# Side-chain replacements in a nanobody directed at a Symploca histidine phosphatase

The surface covered by the binder combines the end of a helix, neighbouring strands and the loops around them, and it offers both aromatic side chains and exposed backbone. It belongs to a histidine phosphatase family protein from an unclassified Symploca, and the sequence shown may be one domain of that protein. The binder is a 115-residue nanobody (VHH). None of the designs has been made or assayed, and all structures and binding effects are predictions.

Target sequence: MTENWTVIHFVRHGEVFNPGNIYYGRLMGFPLSHLGREKLSCTKDYFQQNSIAAIYRSPQLRTQQTAEIIKENQPSGSIFTTDLLNEVHSPYDGRPLDELKAIDFDVYTGSSREFEQPNDVLSRGLAFIRGICTGHISQEVIAVTHGDLIAFIRLWAEKKECTPANKADIYKNSLNYGSITTLTFEPKPSAQLIDWKYVDPTIDN

Starting nanobody: QVQLQESGGGLVQAGGSLRLSCAVSGITITDYPMYWYRQAPGKQRELVAIIVTDAFKLYADSAKGRFTISRDNTKNTVYLQMDNLKPEDTAVYYCNARTSSGNYWGQGTQVTVSS

This is the structural model for those sequences.
């Protein structure tokens, strides 16, 4: 029996050129660094044997550039842009990274209502997953996005509370630039998560 | 017998428009997502657009803003309206249905965009 599972490979964008050492968030003008581009060859090559039906990406330049590198080995994988994969909308865009490090990148606690909370980010990540499970039955897709969105999806997959502290714990030993978090789902109508796995192709190569 | 038959291709000058049709028999198009793919010379087939419902449609970046996928449920037919065509849109366009019983393709319709 051929399996009818839907597979979503969440990829964290490559390292960003950031000489000002700021929290770039949703700011324009932050491309991948030279090293970030070089290391993404490992991520691109990881998918060499996969038949990728589509590559989805966040609207940010760094995710666009990451998706384009991955597409070099995926001639059939068209690129689709979606706001559901966007970086966190937070009050910290443009702030010095040292300030963010001091709060362990908790951009959520104490922010005003116009900014996203962890469950807002998770909610749009789950909406994306539903869209893929509906529109890509029995296919594999790549979703190029940002660390916090992947972390909250991971917490959801692990049945852990979606909090800034639990998100920070995910970053301790995972979510390196160019890393891959793969989720496997049963086909609709069930669309239940079957399994997930984490790979850093720069180390696991 | 699931059958998909594309039509509406042809030669058009850059900036022009074409409407592709995919007549479907053997399944009801509202029961399954429907897809348009294209294959340019020397390239692999790539996904262009998906329609799941009239309110849920997805477009590749290369098509977004220029192409519109739609359907007429009374005719069991899917459409791809292609506007502001460019030479890089030159390809054979295929209609596709992915169902529990199989993955079905039309024979394709040639679109050629001259500069």
């Amino acid at each position: 029996m051929t399996e009818n599972w839907t597979v979503i490979h969440f990829v964290r964008h490559g390292e960003v050129f950031n000489p000002g050492n700021i929290y770039y968030g949703r700011l324009m003008g932050f491309p991948l660094s030279h090293l970030g581009r070089e290391k993404l060859s490992c991520t691109k090559d990881y998918f060499q044997q996969n038949s990728i039906a589509a590559i989805y990406r966040s609207p940010q330049l760094r995710t666009q550039q990451t998706a384009e590198i991955i597409k070099e080995n995926q001639p059939s994988g068209s690129i689709f842009t979606t706001d559901l994969l966007n970086e966190v909308h937070s009050p910290y865009d443009g702030r010095p990274l040292d300030e963010l490090k001091a709060i362990d990148f908790d951009v959520y606690t104490g922010s005003s209502r116009e900014f996203e909370q962890p469950n807002d980010v998770l909610s749009r990540g789950l909406a994306f997953i539903r869209g893929i499970c509906t529109g890509h039955i029995s296919q594999e897709v790549i979703a190029v996005t940002h660390g916090d969105l992947i972390a909250f999806i991971r917490l959801w997959a692990e049945k852990k509370e979606c909090t800034p502290a639990n998100k920070a714990d995910i970053y301790k030993n995972s979510l390196n630039y160019g890393s891959i978090t793969t989720l496997t789902f049963e086909p609709k109508p069930s669309a239940q998560l079957i399994d997930w796995k984490y790979v850093d192709p720069t180390i696991d190569n | 017998q699931v059958q998909l038959q594309e039509s509406g291709g042809g030669l058009v000058q850059a900036g022009g428009s074409l409407r592709l049709s995919c007549a479907v028999s053997g399944i009801t198009i509202t029961d399954y997502p429907m897809y348009w793919y294209r294959q340019a010379p020397g390239k692999q087939r790539e996904l262009v657009a998906i329609i799941v419902t009239d309110a849920f449609k997805l477009y590749a970046d290369s098509a977004k803003g220029r192409f519109t996928i739609s359907r007429d449920n009374t005719k069991n037919t899917v459409y791809l309206q292609m506007d502001n065509l460019k030479p890089e849109d030159t390809a054979v366009y295929y209609c596709n249905a992915r169902t529990s019983s199989g993955n079905y393709w039309g024979q394709g319709t040639q679109v050629t965009v001259s500069s």

Numbering is sequential along each chain and follows no antibody scheme. At the outset, the binder's CDR1, CDR2 and CDR3 meet the target between G131 and Q139. CDR2 also reaches target Y56 and F80, while the framework lies along target P75 to T81. Each variant carries one replacement and is compared with the parent sequence, meaning the best design up to that point.

## 1. Y35->L

Binder Y35, in CDR1, rests against target G135 and hydrogen-bonds to its backbone. With leucine here, the variant is predicted to bind far worse. No reliable complex emerges, plausibly because leucine has neither the hydroxyl nor the reach of tyrosine.

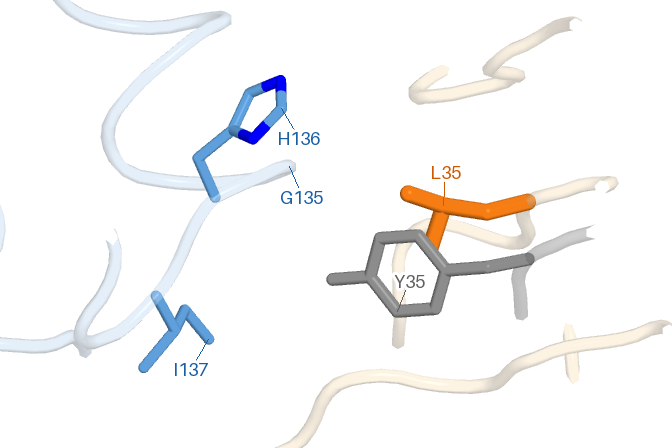
Y35->L beside target G135, H136 and I137, with the old side chain gray, the new one orange and target residues blue. Only one of the repeated predictions is pictured each time, with dashes for its possible hydrogen bonds; only those that persist from model to model count as bonds in the text.

## 2. R98->A

In CDR3, R98 hydrogen-bonds to the backbone of target I137 and leans on Q139. The alanine variant is far inferior by the score, and its placement is uncertain. A methyl group offers no hydrogen bond, which may explain the loss.

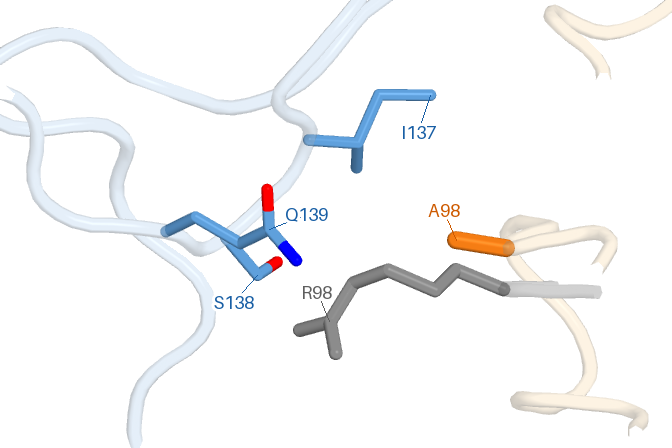
R98->A near target I137, S138 and Q139.

## 3. L58->I

The CDR2 residue L58 sits against the target's Y56 and F80. Changing it to isoleucine makes the modelled interface deteriorate sharply, leaving no dependable binding geometry. The two residues are isomers, so the likely difficulty is that isoleucine branches at the β-carbon, next to the backbone.

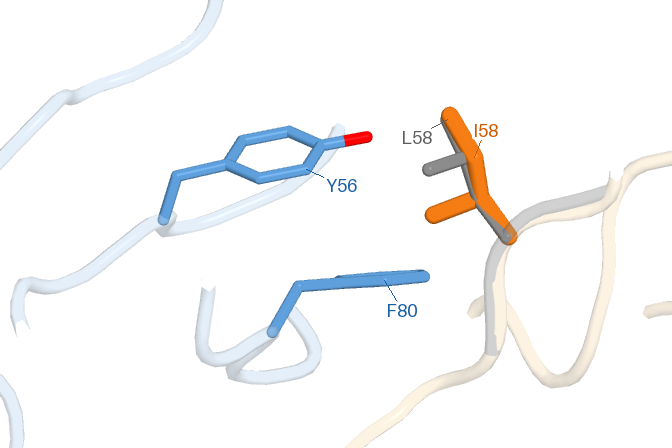
L58->I overlaid on the parent's pose, with target Y56 and F80.

## 4. Y35->E

Glutamate takes the place of the tyrosine that bonds to the backbone of target G135. Predicted binding is much worse, and the nanobody finds no settled position. Polarity alone seems insufficient, perhaps because a carboxylate lacks the ring and cannot donate a hydrogen bond.

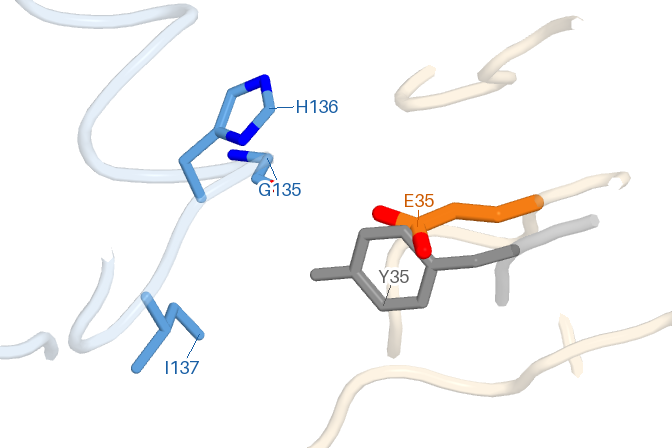
Y35->E with target G135, H136 and I137.

## 5. R98->P

This replacement puts proline where arginine contacts target I137 and Q139. By the score, the variant is greatly inferior. The complex cannot be modelled with confidence; proline has no donor for the I137 backbone and may also distort CDR3.

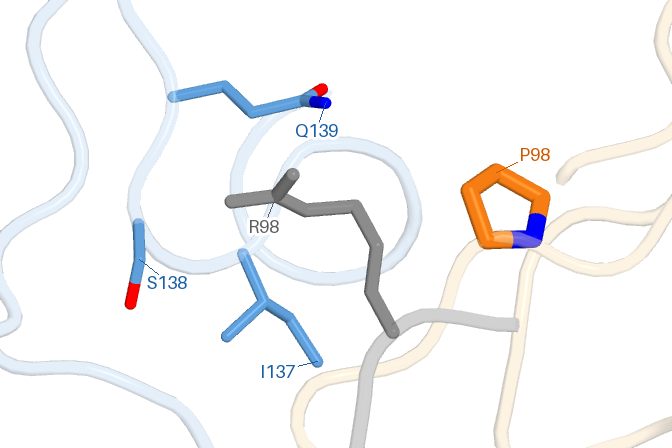
R98->P alongside target I137, S138 and Q139.

## 6. Y59->W

Y59 of CDR2 only grazes target F80. With tryptophan, the modelled interface deteriorates severely and no trustworthy pose remains. So faint an original contact does not explain the result, although the larger ring might disturb the nanobody itself.

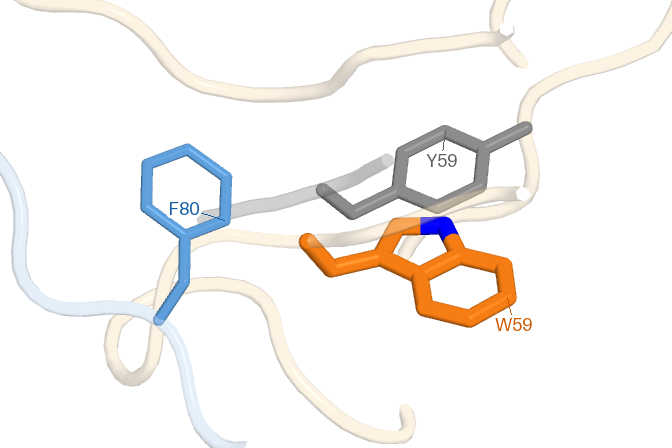
Y59->W next to target F80.

## 7. L58->V

Valine shortens the side chain that meets target Y56 and F80. This variant is expected to bind far worse, and it has no well-defined placement. Valine shares isoleucine's β-branch, reinforcing the inference that bulk near the backbone fits poorly here.

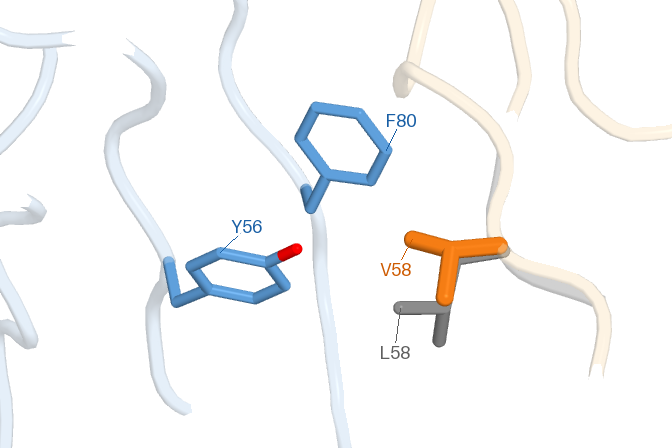
L58->V superimposed on the parent's pose, with target Y56 and F80.

## 8. P33->G

P33 in CDR1 makes a nonpolar contact with target I137. Its replacement by glycine is far inferior by the score. The docking becomes unreliable, possibly because glycine removes the contacting ring and loosens the loop.

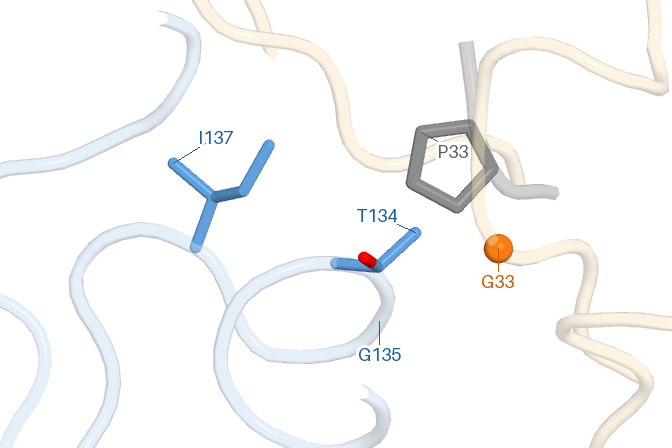
P33->G near target T134, G135 and I137.

## 9. F56->R

The CDR2 residue F56 lies over target G131 in the helix. With arginine, the variant is predicted to bind worse. The new side chain merely brushes G131 and T134, so it appears to bring a charge to this patch without finding a partner for it.

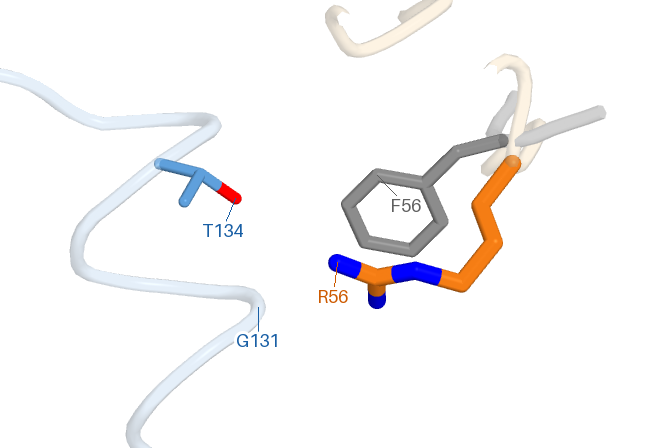
F56->R facing target G131 and T134.

## 10. L58->W

Tryptophan replaces the leucine resting on target Y56 and F80. The modelled interface deteriorates greatly, and no credible arrangement is found. The indole is probably too large for the space beside the two target rings.

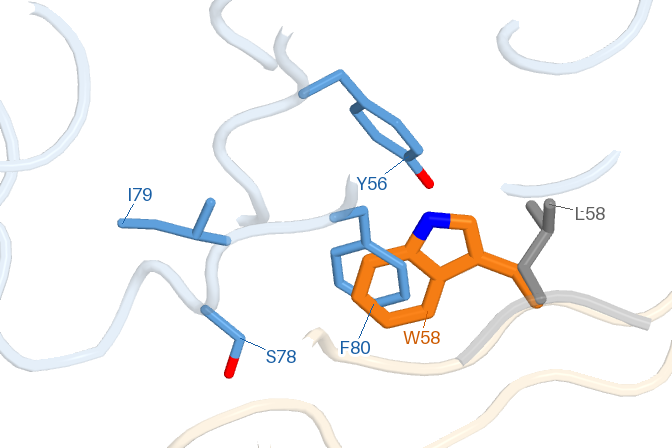
L58->W laid onto the parent's pose, with target Y56, S78, I79 and F80.

## 11. R98->N

Asparagine is substituted for the arginine that bonds to target I137 and touches Q139. The variant is superior by the score and becomes the parent sequence. N98 keeps the hydrogen bond to the I137 backbone but gives up the Q139 contact. Together with the alanine and proline results, this suggests that the bond is what matters, and that a short amide may supply it with less loss of flexibility.

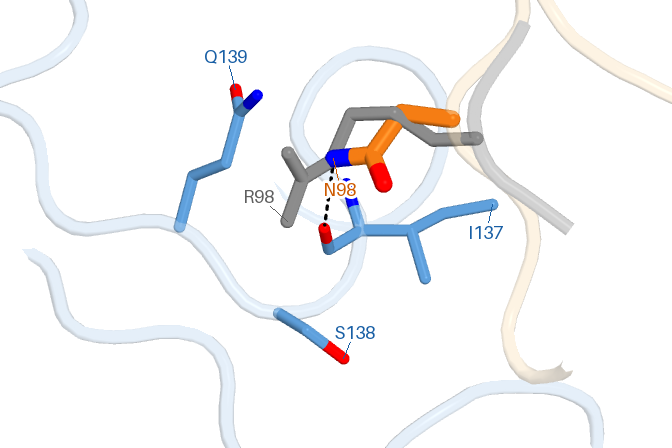
R98->N with target I137, S138 and Q139.

## 12. L58->F

In the current parent, L58 contacts target F80. The phenylalanine variant is predicted to bind far worse. Its ring reaches both Y56 and F80, but the nanobody shifts: binder P33 leaves target I137, binder Q44 leaves target P75, and binder R45 loses its backbone hydrogen bond to target S76. Accommodating the ring seems to cost more across the interface than it gains locally.

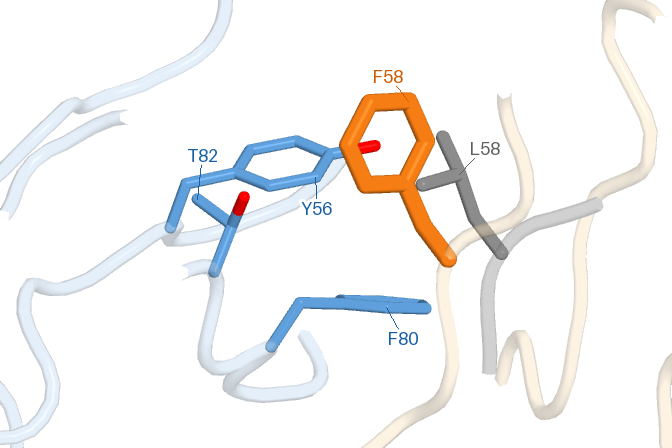
L58->F among target Y56, F80 and T82.

## 13. I50->Q

I50 of CDR2 presses against target H136. On changing it to glutamine, the modelled interface deteriorates. Q50 hydrogen-bonds to target Y56 and touches F80, but in a different pose. The new bond evidently does not compensate, and a nonpolar side chain may suit the original arrangement better.

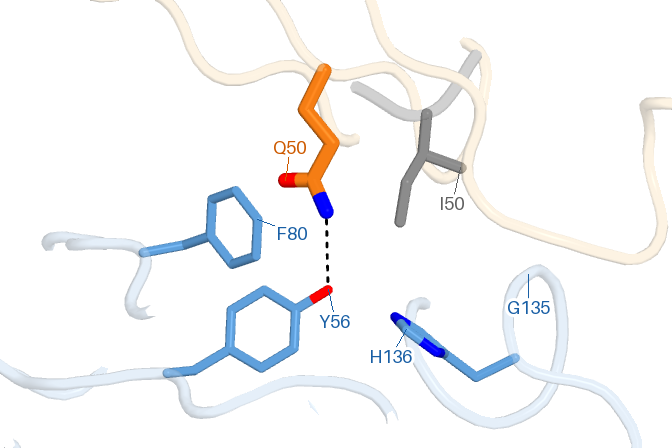
I50->Q with target Y56, F80, G135 and H136.

## 14. V52->T

V52, also in CDR2, contacts target T134. With threonine, the modelled interface improves greatly, and the replacement is carried forward. T52 touches both T134 and G135, binder T53 gains a backbone-to-backbone hydrogen bond with T134, and binder I50 reaches target F80. Meanwhile, binder R45 loses its bond to target S76, and binder F56 leaves target G131. Threonine keeps valine's shape while adding a hydroxyl, which may let CDR2 settle against the polar end of the helix.

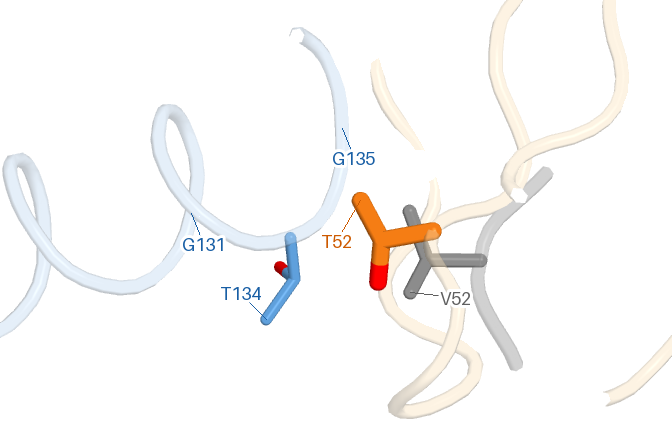
V52->T beside target G131, T134 and G135.

## 15. P33->L

P33 now touches target G135 as well as I137. The leucine variant is far inferior by the score and yields no convincing complex. Since glycine also fares badly, the position probably depends on proline's compact shape or its restraint of the backbone.

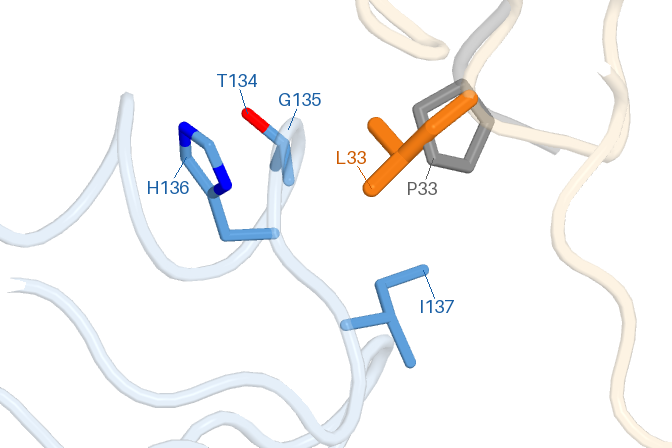
P33->L overlaid on the parent's pose, with target T134, G135, H136 and I137.

## 16. T52->D

Aspartate replaces the threonine lying against target T134 and G135. Predicted binding becomes much worse, and the pose is left unresolved. Backbone carbonyls at the end of a helix would disfavor a nearby negative charge, and aspartate also lacks the branched shape common to valine and threonine.

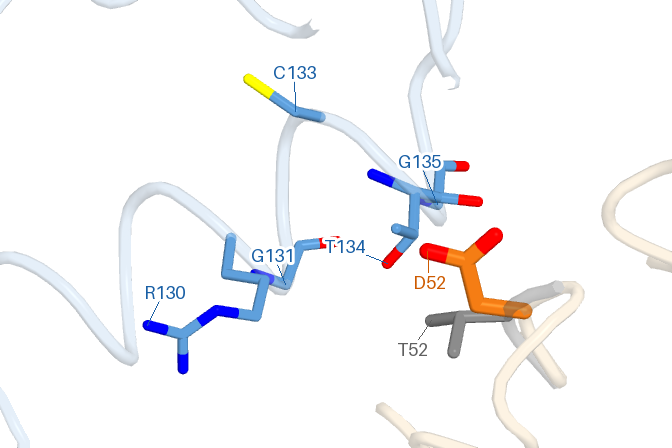
T52->D placed on the parent's pose, with target R130, G131, C133, T134 and G135.

## 17. F56->I

In the present parent, F56 has no persistent contact with the target. The isoleucine variant is predicted to bind better and becomes the new parent sequence. I56 only skims target G131 and T134, much as arginine does, so contacts do not account for the gain. A smaller, uncharged side chain may simply suit the loop.

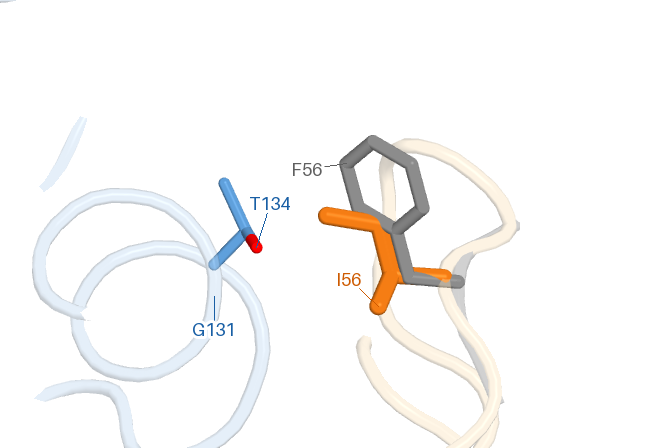
F56->I near target G131 and T134.

## 18. L58->M

Methionine takes the place of the leucine contacting target Y56 and F80. The score is essentially unchanged, and the parent keeps leucine. M58 preserves both contacts, although binder Q44 loses touch with target P75. Like leucine, methionine is aliphatic and unbranched at the β-carbon, which may be why it is tolerated.

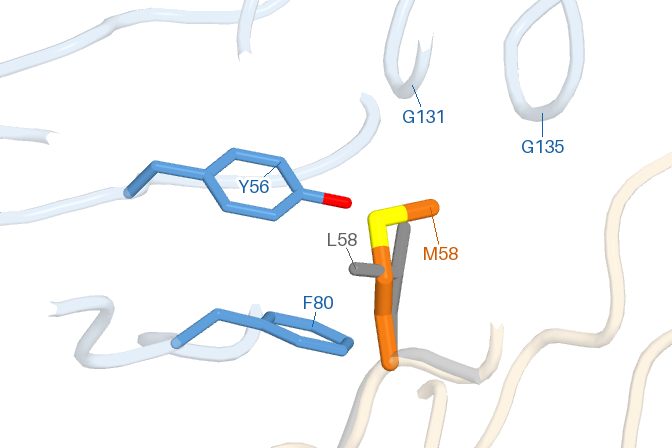
L58->M with target Y56, F80, G131 and G135.

## The resulting design

The best design combines R98->N, V52->T and F56->I. It is predicted to bind far better than the starting nanobody, and its interface is modelled with confidence.

Final nanobody: QVQLQESGGGLVQAGGSLRLSCAVSGITITDYPMYWYRQAPGKQRELVAIITTDAIKLYADSAKGRFTISRDNTKNTVYLQMDNLKPEDTAVYYCNANTSSGNYWGQGTQVTVSS

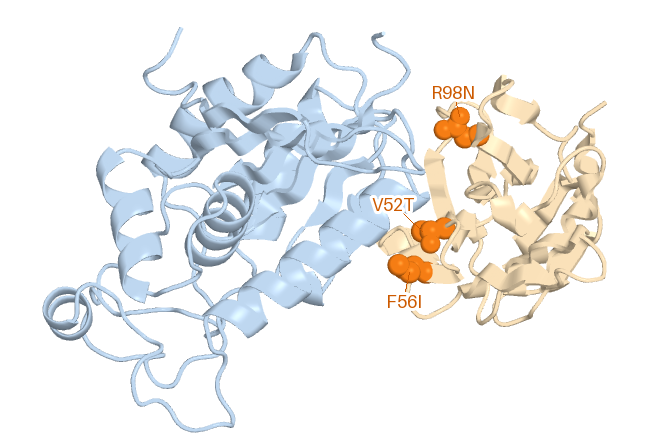
The whole final complex, with the target pale blue, the binder pale orange and the side chains that differ from the start as orange spheres.

## What the predictions favor at this surface

Around target T134 to I137, the predictions favor neutral hydrogen-bonding side chains. Binder Y35 bonds to the G135 backbone, N98 to the I137 backbone and, in the final model, T52 to T134. Binder P33 and I50 supply nonpolar contact with target I137 and H136, respectively. Beside target Y56 and F80, position 58 calls for leucine or methionine, while isoleucine is the preferred residue of those tried at the peripheral position 56.

Other contacts in the final model come from residues that are never varied, so their importance is untested. Binder D54 forms salt bridges with target R130 and K188, and binder T53 bonds to T134 and K188. In the framework, L47 and A60 rest on target F80, D61 pairs with target R57 and bonds to I79 and T81, and K64 bonds to the T81 backbone.

The computed results argue against β-branched or aromatic residues at binder position 58, acids at 35 or 52, leucine at 35, and alanine or proline at 98. They also disfavor glycine or leucine at 33, glutamine at 50, arginine at 56 and tryptophan at 59. Overall, this surface appears to reward close fit and well-placed hydrogen bonds more than added bulk.